Target, a cystatin-type domain of human kininogen-1: TNSPELEETLTHTITKLNAENNATFYFKIDNVKKARVQVVAGKKYFIDFVARETTCSKESNEELTESCETKKLGQSLDCNAEVYVVPWEKKIYPTVNCQPLGMI

Starting antibody Fv: VH: EVQLVQSGAEVKKPGSSVKVSCKASGGTSRNYAISWVRQAPGQGLEWMGGIFPKYDAANYAQKFQGRVTITADESTSTAYMELSSLRSEDTAVYYCARYEKDEDDSFFYIESWGQGTLVTVSS VL: NFMLTQPHSVSESPGKTVTISCTRSSGSIDDQPVYWYQQRPGSAPTTVIYRDNKRPSGVPDRFSGSIDSSSNSASLTISGLKTEDEADYYCQSDDIDSSEVVFGGGTKLTVL

This is the structural model for those sequences.
């Protein structure tokens, strides 16, 4: 839904994905397929999503922004994230695993 | 299967503190959490809080905020729950419970419970 | 914050089927998964259902769980009752807004 915590969680998730991915262009989250949350000594989010390559380059001074357009023939990734959120410490710990999905 | 062994029963006076330990045996990943749940005589289960040792972060039920401290020592596979400013209504069996991730699903559930530790608070 | 309400006790004869309800007081039962625990006298609880209707390894398939959105409740159903099923049963769900774990009040099952 329109939860600020979920939005912040997704931002950290895609940031982690881009930091670990060696592609030249930033990926952005295209579609959240499923998201759930559990109380496990804090909150643990389980997020299934599709990420798509954008026109924004990591090799320039560009940042991943809302204006970054998805490449029509760019790479797509099918991803699963587990994100541990500690609200009272204001910390977010994403773990992201992705597999190539081809062109979607 | 992970087995959880808790420290022995304790008799405490009002105003004091108790620290209960919960030691795990059996090989497991670091991707687990420990929850503490108590049960007063003849009553139901009451969640107190928990810890995710990998992140060294604890979460407490609002009812116990300020009186409970939950810690873990990964080197000894032991979690601890300390309850301070004890009152007679704190007389209960205290359980630790271990969340593990389901192999077929990335969802945590309580797979193991400790045997329980009776804490009696009386003058 | 919500409460989970269970009947205080239920009883049924061996071989028959019993259903134990767990009603959520506010918000939707569909918001978070429901778990069920069995506690035999003098013993620690054990998990019999997680994520609404799934059984951990070793739990007989005569234990089943379900969700009824219209009554805002979850149910634990035990068929083919055995005397060993005599125990207290607790439901549990998560309160995401408060980051707390909520247990139901518990139900004593007597097998007569």
């Amino acid at each position: 839904t329109n939860s600020p915590e979920l939005e912040e969680t997704l931002t950290h998730t895609i940031t982690k994905l881009n930091a670990e991915n060696n592609a030249t262009f930033y990926f952005k989250i295209d579609n959240v397929k499923k998201a759930r949350v559990q109380v496990v000594a804090g909150k643990k989010y389980f997020i299934d999503f599709v990420a798509r390559e954008t026109t924004c380059s990591k090799e320039s001074n560009e940042e991943l922004t809302e204006s970054c357009e998805t490449k029509k023939l760019g790479q797509s990734l099918d991803c699963n994230a587990e994100v541990y959120v500690v609200p009272w410490e204001k910390k977010i710990y994403p773990t992201v695993n992705c597999q190539p999905l081809g062109m979607i | 299967e992970v087995q959880l062994v808790q420290s022995g029963a304790e008799v405490k006076k009002p105003g004091s503190s108790v620290k209960v330990s919960c030691k795990a045996s059996g090989g497991t990943s670091r991707n687990y959490a420990i929850s503490w749940v108590r049960q007063a005589p003849g009553q139901g289960l009451e969640w107190m809080g928990g810890i995710f040792p990998k992140y060294d972060a604890a979460n407490y039920a609002q009812k116990f905020q300020g009186r409970v401290t939950i810690t873990a020592d990964e080197s000894t596979s032991t979690a601890y729950m300390e309850l301070s400013s004890l009152r007679s209504e704190d007389t209960a069996v205290y359980y630790c419970a271990r969340y593990e991730k389901d192999e077929d699903d990335s969802f945590f559930y309580i797979e193991s419970w400790g045997q329980g530790t009776l804490v009696t608070v009386s003058s | 914050n919500f409460m989970l309400t269970q009947p205080h006790s239920v009883s049924e004869s061996p071989g028959k089927t019993v259903t134990i309800s767990c009603t959520r007081s506010s918000g939707s039962i569909d918001d978070q998964p429901v778990y069920w625990y069995q506690q035999r006298p003098g013993s620690a609880p054990t998990t019999v259902i997680y994520r609404d209707n799934k059984r951990p390894s070793g739990v007989p398939d005569r234990f089943s769980g379900s969700i009824d959105s219209s009554s805002n409740s979850a149910s634990l159903t035990i068929s083919g009752l055995k005397t060993e099923d005599e125990a207290d049963y607790y439901c549990q769900s998560d309160d995401i807004d408060s980051s707390e774990v909520v247990f139901g009040g518990g139900t004593k099952l007597t097998v007569l």

Residues are numbered sequentially along each chain. The site centred on the target's strands at R36–V39 and K43–F46 and the V40–G42 loop between them, with E82, Y84, W88 and Y93 alongside. Heavy-chain CDR-H2 covered the area around Y84, CDR-H3 reached from R36 to E82, and light-chain loops met V37–V39 and K43.

All structures and binding effects here, however plausible, were computed rather than measured. Each variant was built on the best design so far, called the reference, and compared with it.

The variant with heavy-chain G50Y and F108Y and light-chain Q32V was predicted to bind far worse. Heavy-chain G50 had grazed target A41, heavy-chain F108 had rested against V40, K44 and F46, and light-chain Q32 had hydrogen-bonded to the V37 backbone. The new complex could not be modelled reliably, and no single substitution could be blamed.

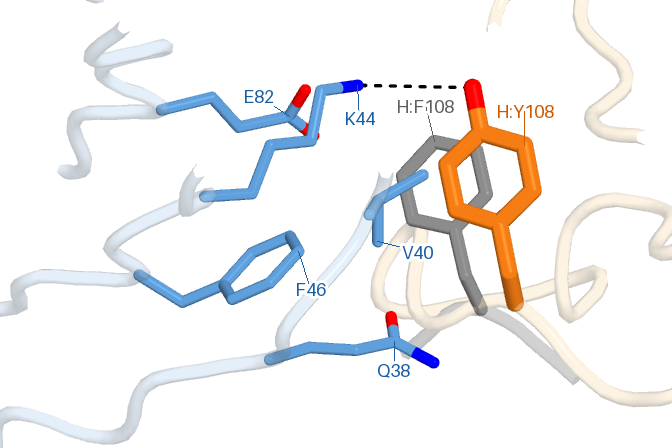
Heavy-chain F108Y near target Q38, V40, K44, F46 and E82, with the old side chain gray, the new one orange and target residues blue. These views use one predicted model apiece and draw its polar contacts as dashes; the discussion ignores those that don't recur across predictions.

For heavy-chain K101E, the prediction was a neutral change. This CDR-H3 lysine had formed a salt bridge with target E82. Glutamate paired with target K44 instead, while lying near the negative E82. With both charges available on the target, the reversal may simply have traded partners.

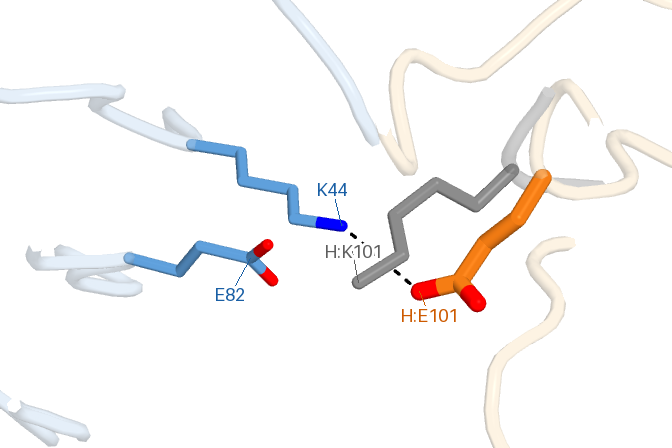
Heavy-chain K101E beside target K44 and E82.

Carrying heavy-chain N59I, the modelled complex appeared about as stable as the reference. In CDR-H2, isoleucine kept asparagine's contacts with target A41 and W88 and added G42. Meanwhile, the salt bridge from heavy-chain D105 to target R36 gave way to a backbone hydrogen bond, possibly offsetting the extra packing.

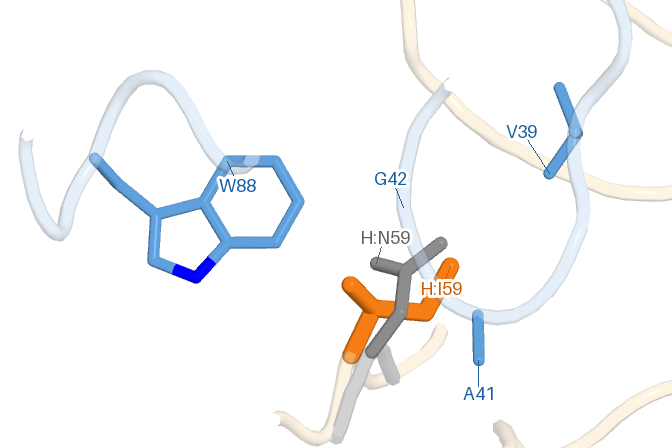
Heavy-chain N59I with target V39, A41, G42 and W88.

The variant with heavy-chain F108Y alone was predicted to bind better. Tyrosine preserved this CDR-H3 position's backbone hydrogen bond to target Q38 and its packing against V40, K44 and F46, and added hydrogen bonds to K44 and E82. A hydroxyl-tipped ring seemed to suit a nonpolar patch edged by charges. This became the reference, and the result suggested that the first variant's trouble involved its other substitutions.

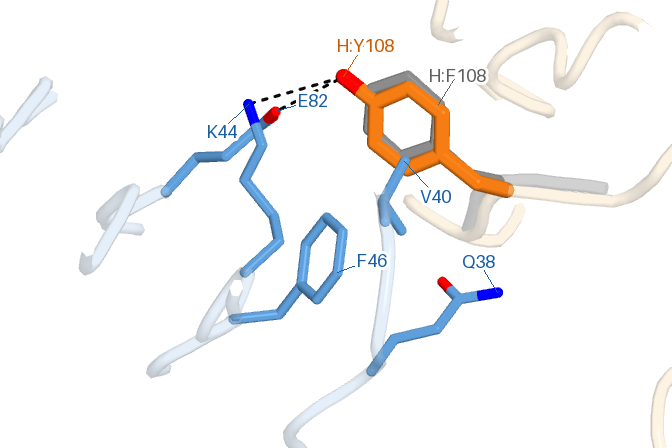
Heavy-chain F108Y among target Q38, V40, K44, F46 and E82.

For heavy-chain Y55F, the prediction was a large setback. The CDR-H2 ring still lay against target Y84 and Y93, but without its hydroxyl it lost a hydrogen bond to K44. Heavy-chain Y108 also lost its bond to target E82. The hydroxyl may have supported the surrounding polar network in a way that new backbone bonds nearby could not replace.

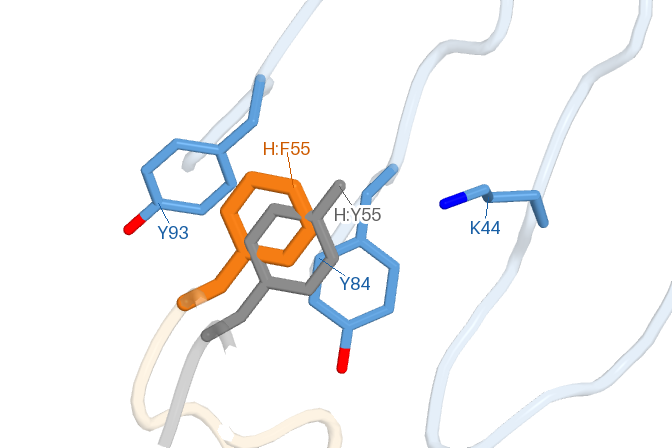
Heavy-chain Y55F with target K44, Y84 and Y93.

Carrying heavy-chain F52H, K101S and S106D, the modelled complex appeared about as stable as the reference. Histidine in CDR-H2 retained target Y84 but let go of V40 and K44, and serine gave up the salt bridge to E82. Aspartate in CDR-H3 replaced a backbone hydrogen bond to target R36 with a salt bridge, though it also approached E82. Gains and losses may have cancelled.

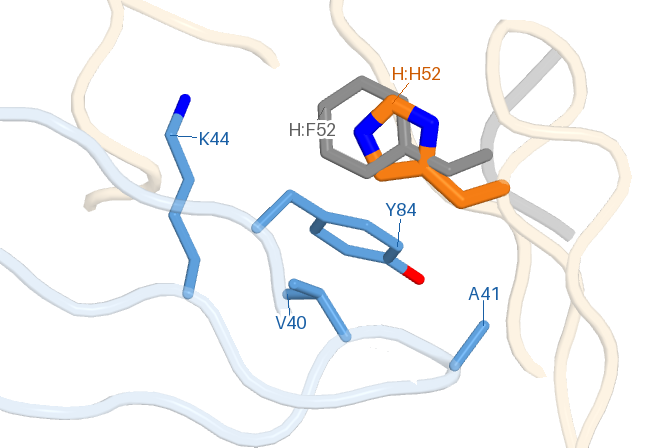
Heavy-chain F52H near target V40, A41, K44 and Y84.

The light-chain S99V variant was expected to bind better. Serine in CDR-L3 had leaned only on target W88, whereas valine also reached V39, G42 and K43, and light-chain V101 regained contact with V39. The small, branched, nonpolar side chain probably filled space beside the target's loop. This variant became the reference.

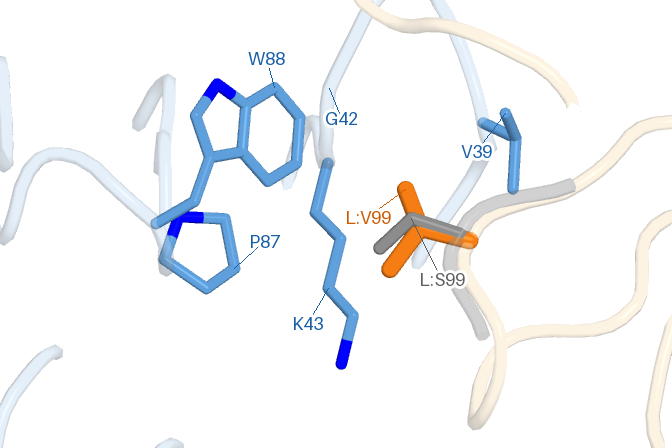
Light-chain S99V with target V39, G42, K43, P87 and W88.

For heavy-chain K101E and S106G with light-chain Q32Y, the prediction was an improvement. Glutamate again switched the salt bridge from target E82 to K44. Glycine dropped serine's contacts with target R36 and F46 and made a backbone hydrogen bond to K44, while heavy-chain F107 picked up F46. The CDR-L1 tyrosine lost glutamine's bond to the target V37 backbone and found no lasting partner. Credit belonged to the combination, and all three entered the reference.

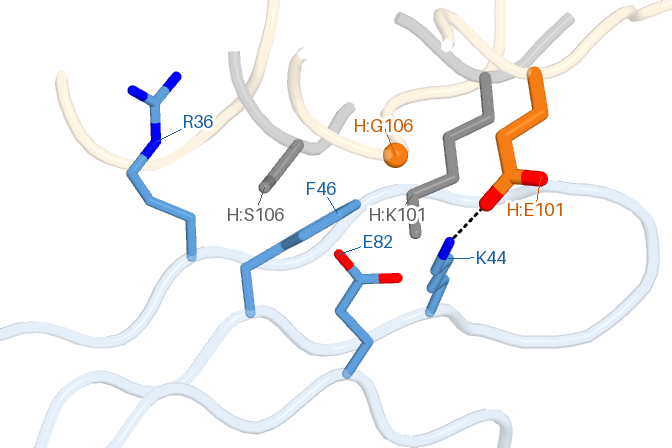
Heavy-chain S106G and K101E with target R36, K44, F46 and E82.

Carrying heavy-chain A33V, the modelled complex appeared less stable than the reference. Alanine in CDR-H1 had only brushed target V40. Valine pressed against it, but heavy-chain F52 and Y99 lost their own contacts with V40, suggesting that the added bulk crowded its neighbours.

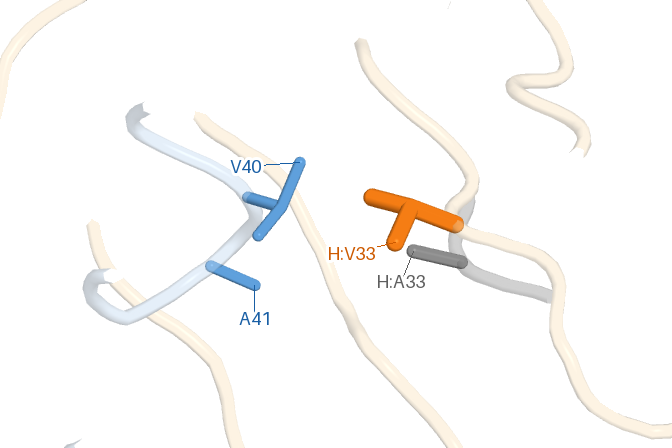
Heavy-chain A33V beside target V40 and A41.

The heavy-chain G106S variant was predicted to bind about equally well. Restoring serine kept the backbone hydrogen bond to target K44 and added a bond to E82, without evident benefit. Glycine therefore seemed inessential to the earlier gain, though it stayed in the reference.

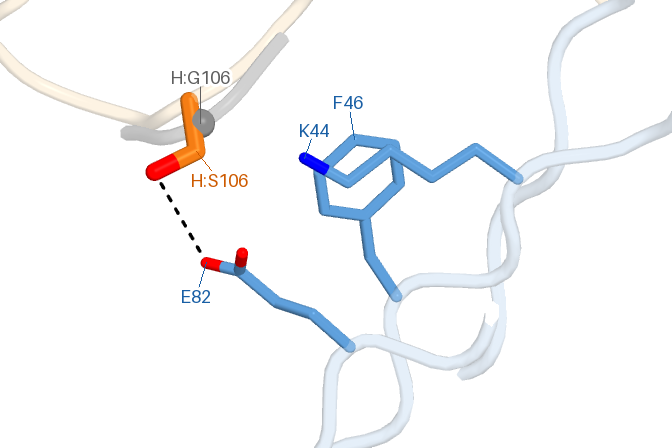
Heavy-chain G106S with target K44, F46 and E82.

For heavy-chain A33F and Y55F with light-chain R51Y, the computed outcome was a setback. In CDR-L2, tyrosine removed a positive charge near target R36, packed against that residue and bonded to the V37 backbone. Heavy-chain F33 met target V40 while heavy-chain Y99 lost it, echoing A33V. Heavy-chain F55 kept target Y84 and Y93, and this time the reference showed no hydrogen bond there to lose. Both heavy-chain substitutions had fared poorly alone and may have masked any benefit from R51Y.

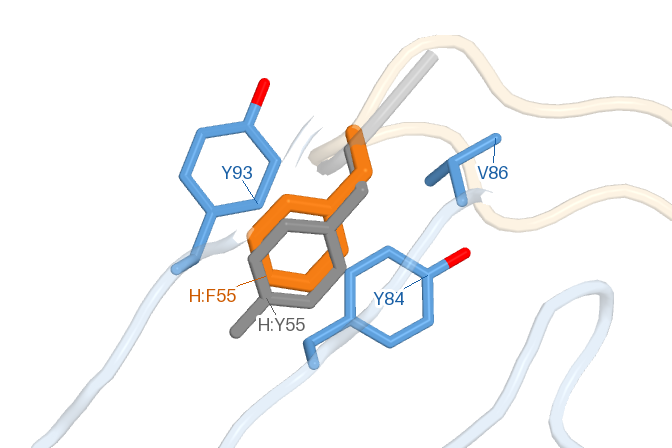
Heavy-chain Y55F against target Y84, V86 and Y93.

Carrying heavy-chain F52W and D105R and light-chain D94W, the modelled complex appeared far less stable than the reference. Heavy-chain F52 had contacted target V40 and Y84, heavy-chain D105 had skimmed F46 and E82, and light-chain D94 had bonded to the V39 backbone. Three larger side chains may have overfilled the interface, but the pose was too uncertain to tell.

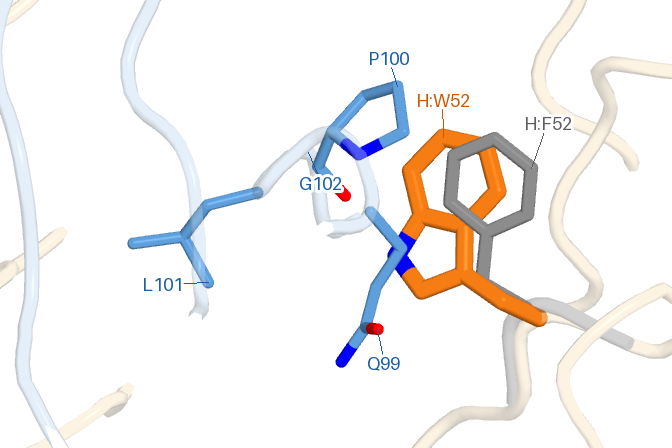
Heavy-chain F52W, with the old binder laid onto the new pose, near target Q99, P100, L101 and G102.

The light-chain V99H variant was predicted to bind far worse. Histidine hydrogen-bonded to target K43 and touched W88, but gave up valine's packing against V39 and G42. Heavy-chain contacts with target Q38, V40 and Y84 also slipped. The larger, polar ring probably fitted this space poorly.

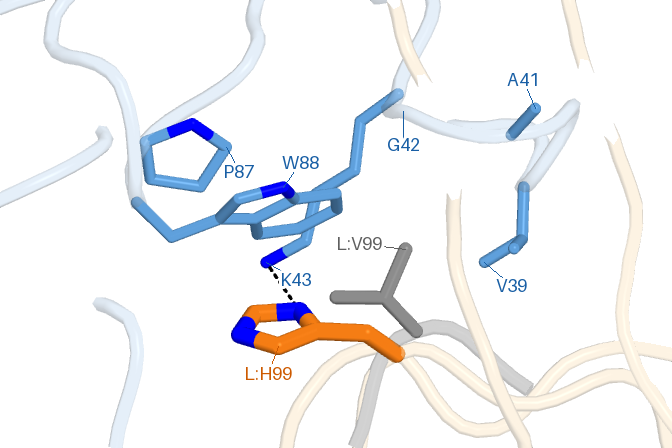
Light-chain V99H among target V39, G42, K43 and W88.

For heavy-chain F107Y with light-chain I96D and V99S, the prediction was a neutral change. The CDR-H3 tyrosine kept target F46 and exchanged Q38 for R36, to which it hydrogen-bonded. Aspartate in CDR-L3 held target V37 and K43, lost Q38 and bonded to T1. Serine surrendered most of valine's packing. Since valine had earlier outperformed serine, the other substitutions may have compensated.

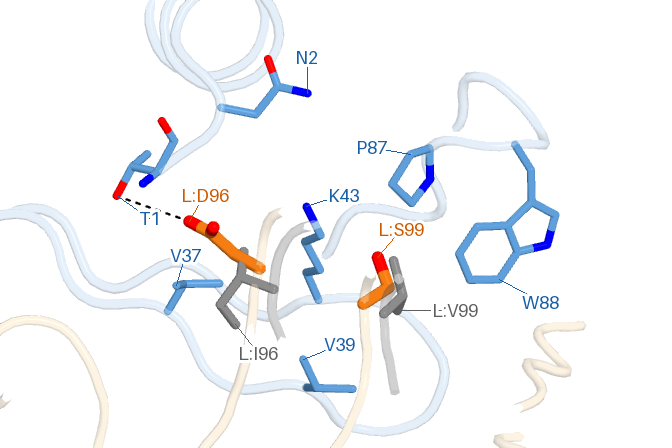
Light-chain I96D and V99S with target T1, V37, V39, K43 and W88.

Carrying heavy-chain F52D, the modelled complex appeared about as stable as the reference. Aspartate lost phenylalanine's contact with target V40 but stayed against Y84 and hydrogen-bonded to it. An aromatic ring was apparently dispensable here.

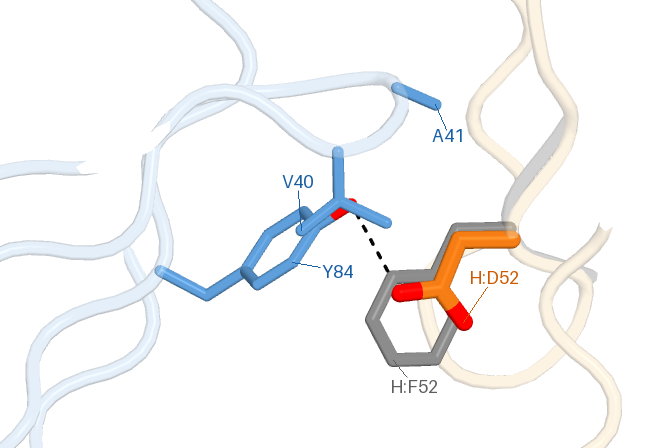
Heavy-chain F52D near target V40, A41 and Y84.

The heavy-chain F52E variant was expected to bind far worse. Like aspartate, glutamate lost target V40 and bonded to Y84, so its direct contacts did not explain the difference. Its extra length may have shifted the antibody: light-chain D94 lost its bond to the target V39 backbone, and heavy-chain D56 approached the like-charged target E89.

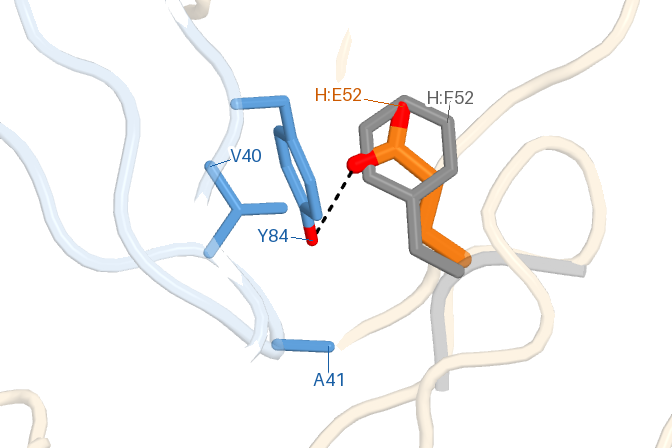
Heavy-chain F52E near target V40, A41 and Y84.

The best design overall carried heavy-chain K101E, S106G and F108Y with light-chain Q32Y and S99V. It was predicted to bind far better than the start, with a confidently modelled interface.

Final antibody Fv: VH: EVQLVQSGAEVKKPGSSVKVSCKASGGTSRNYAISWVRQAPGQGLEWMGGIFPKYDAANYAQKFQGRVTITADESTSTAYMELSSLRSEDTAVYYCARYEEDEDDGFYYIESWGQGTLVTVSS VL: NFMLTQPHSVSESPGKTVTISCTRSSGSIDDYPVYWYQQRPGSAPTTVIYRDNKRPSGVPDRFSGSIDSSSNSASLTISGLKTEDEADYYCQSDDIDSVEVVFGGGTKLTVL

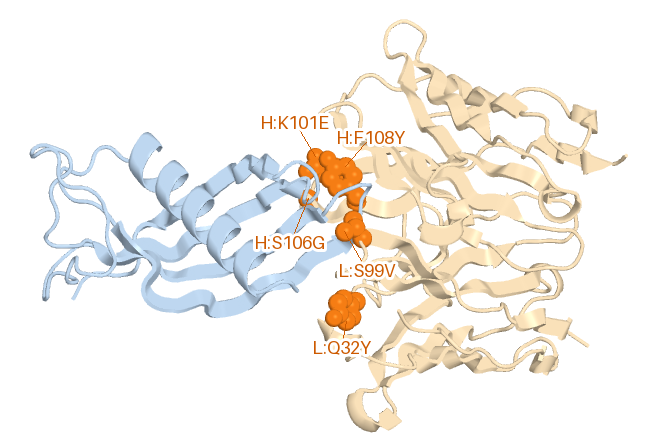
The whole final complex, with the target pale blue, the binder pale orange and side chains that differ from the start as orange spheres.

Against this target, the predictions favored close packing around V39–G42 and polar partners near K44 and E82. The clearest preferences were tyrosine over phenylalanine at heavy-chain 108 and 55, and a compact, nonpolar valine at light-chain 99. Light-chain Y35, D94 and I96 held the target's V37–V39 strand, though none was varied alone. Heavy-chain 101 accepted either charge, heavy-chain 106 glycine or serine, and heavy-chain 52 phenylalanine or aspartate.

The predictions disfavored added bulk at heavy-chain 33, glutamate at heavy-chain 52 and histidine at light-chain 99. Each made a new contact while established ones disappeared, so a substitution was best judged by its effect on the whole interface.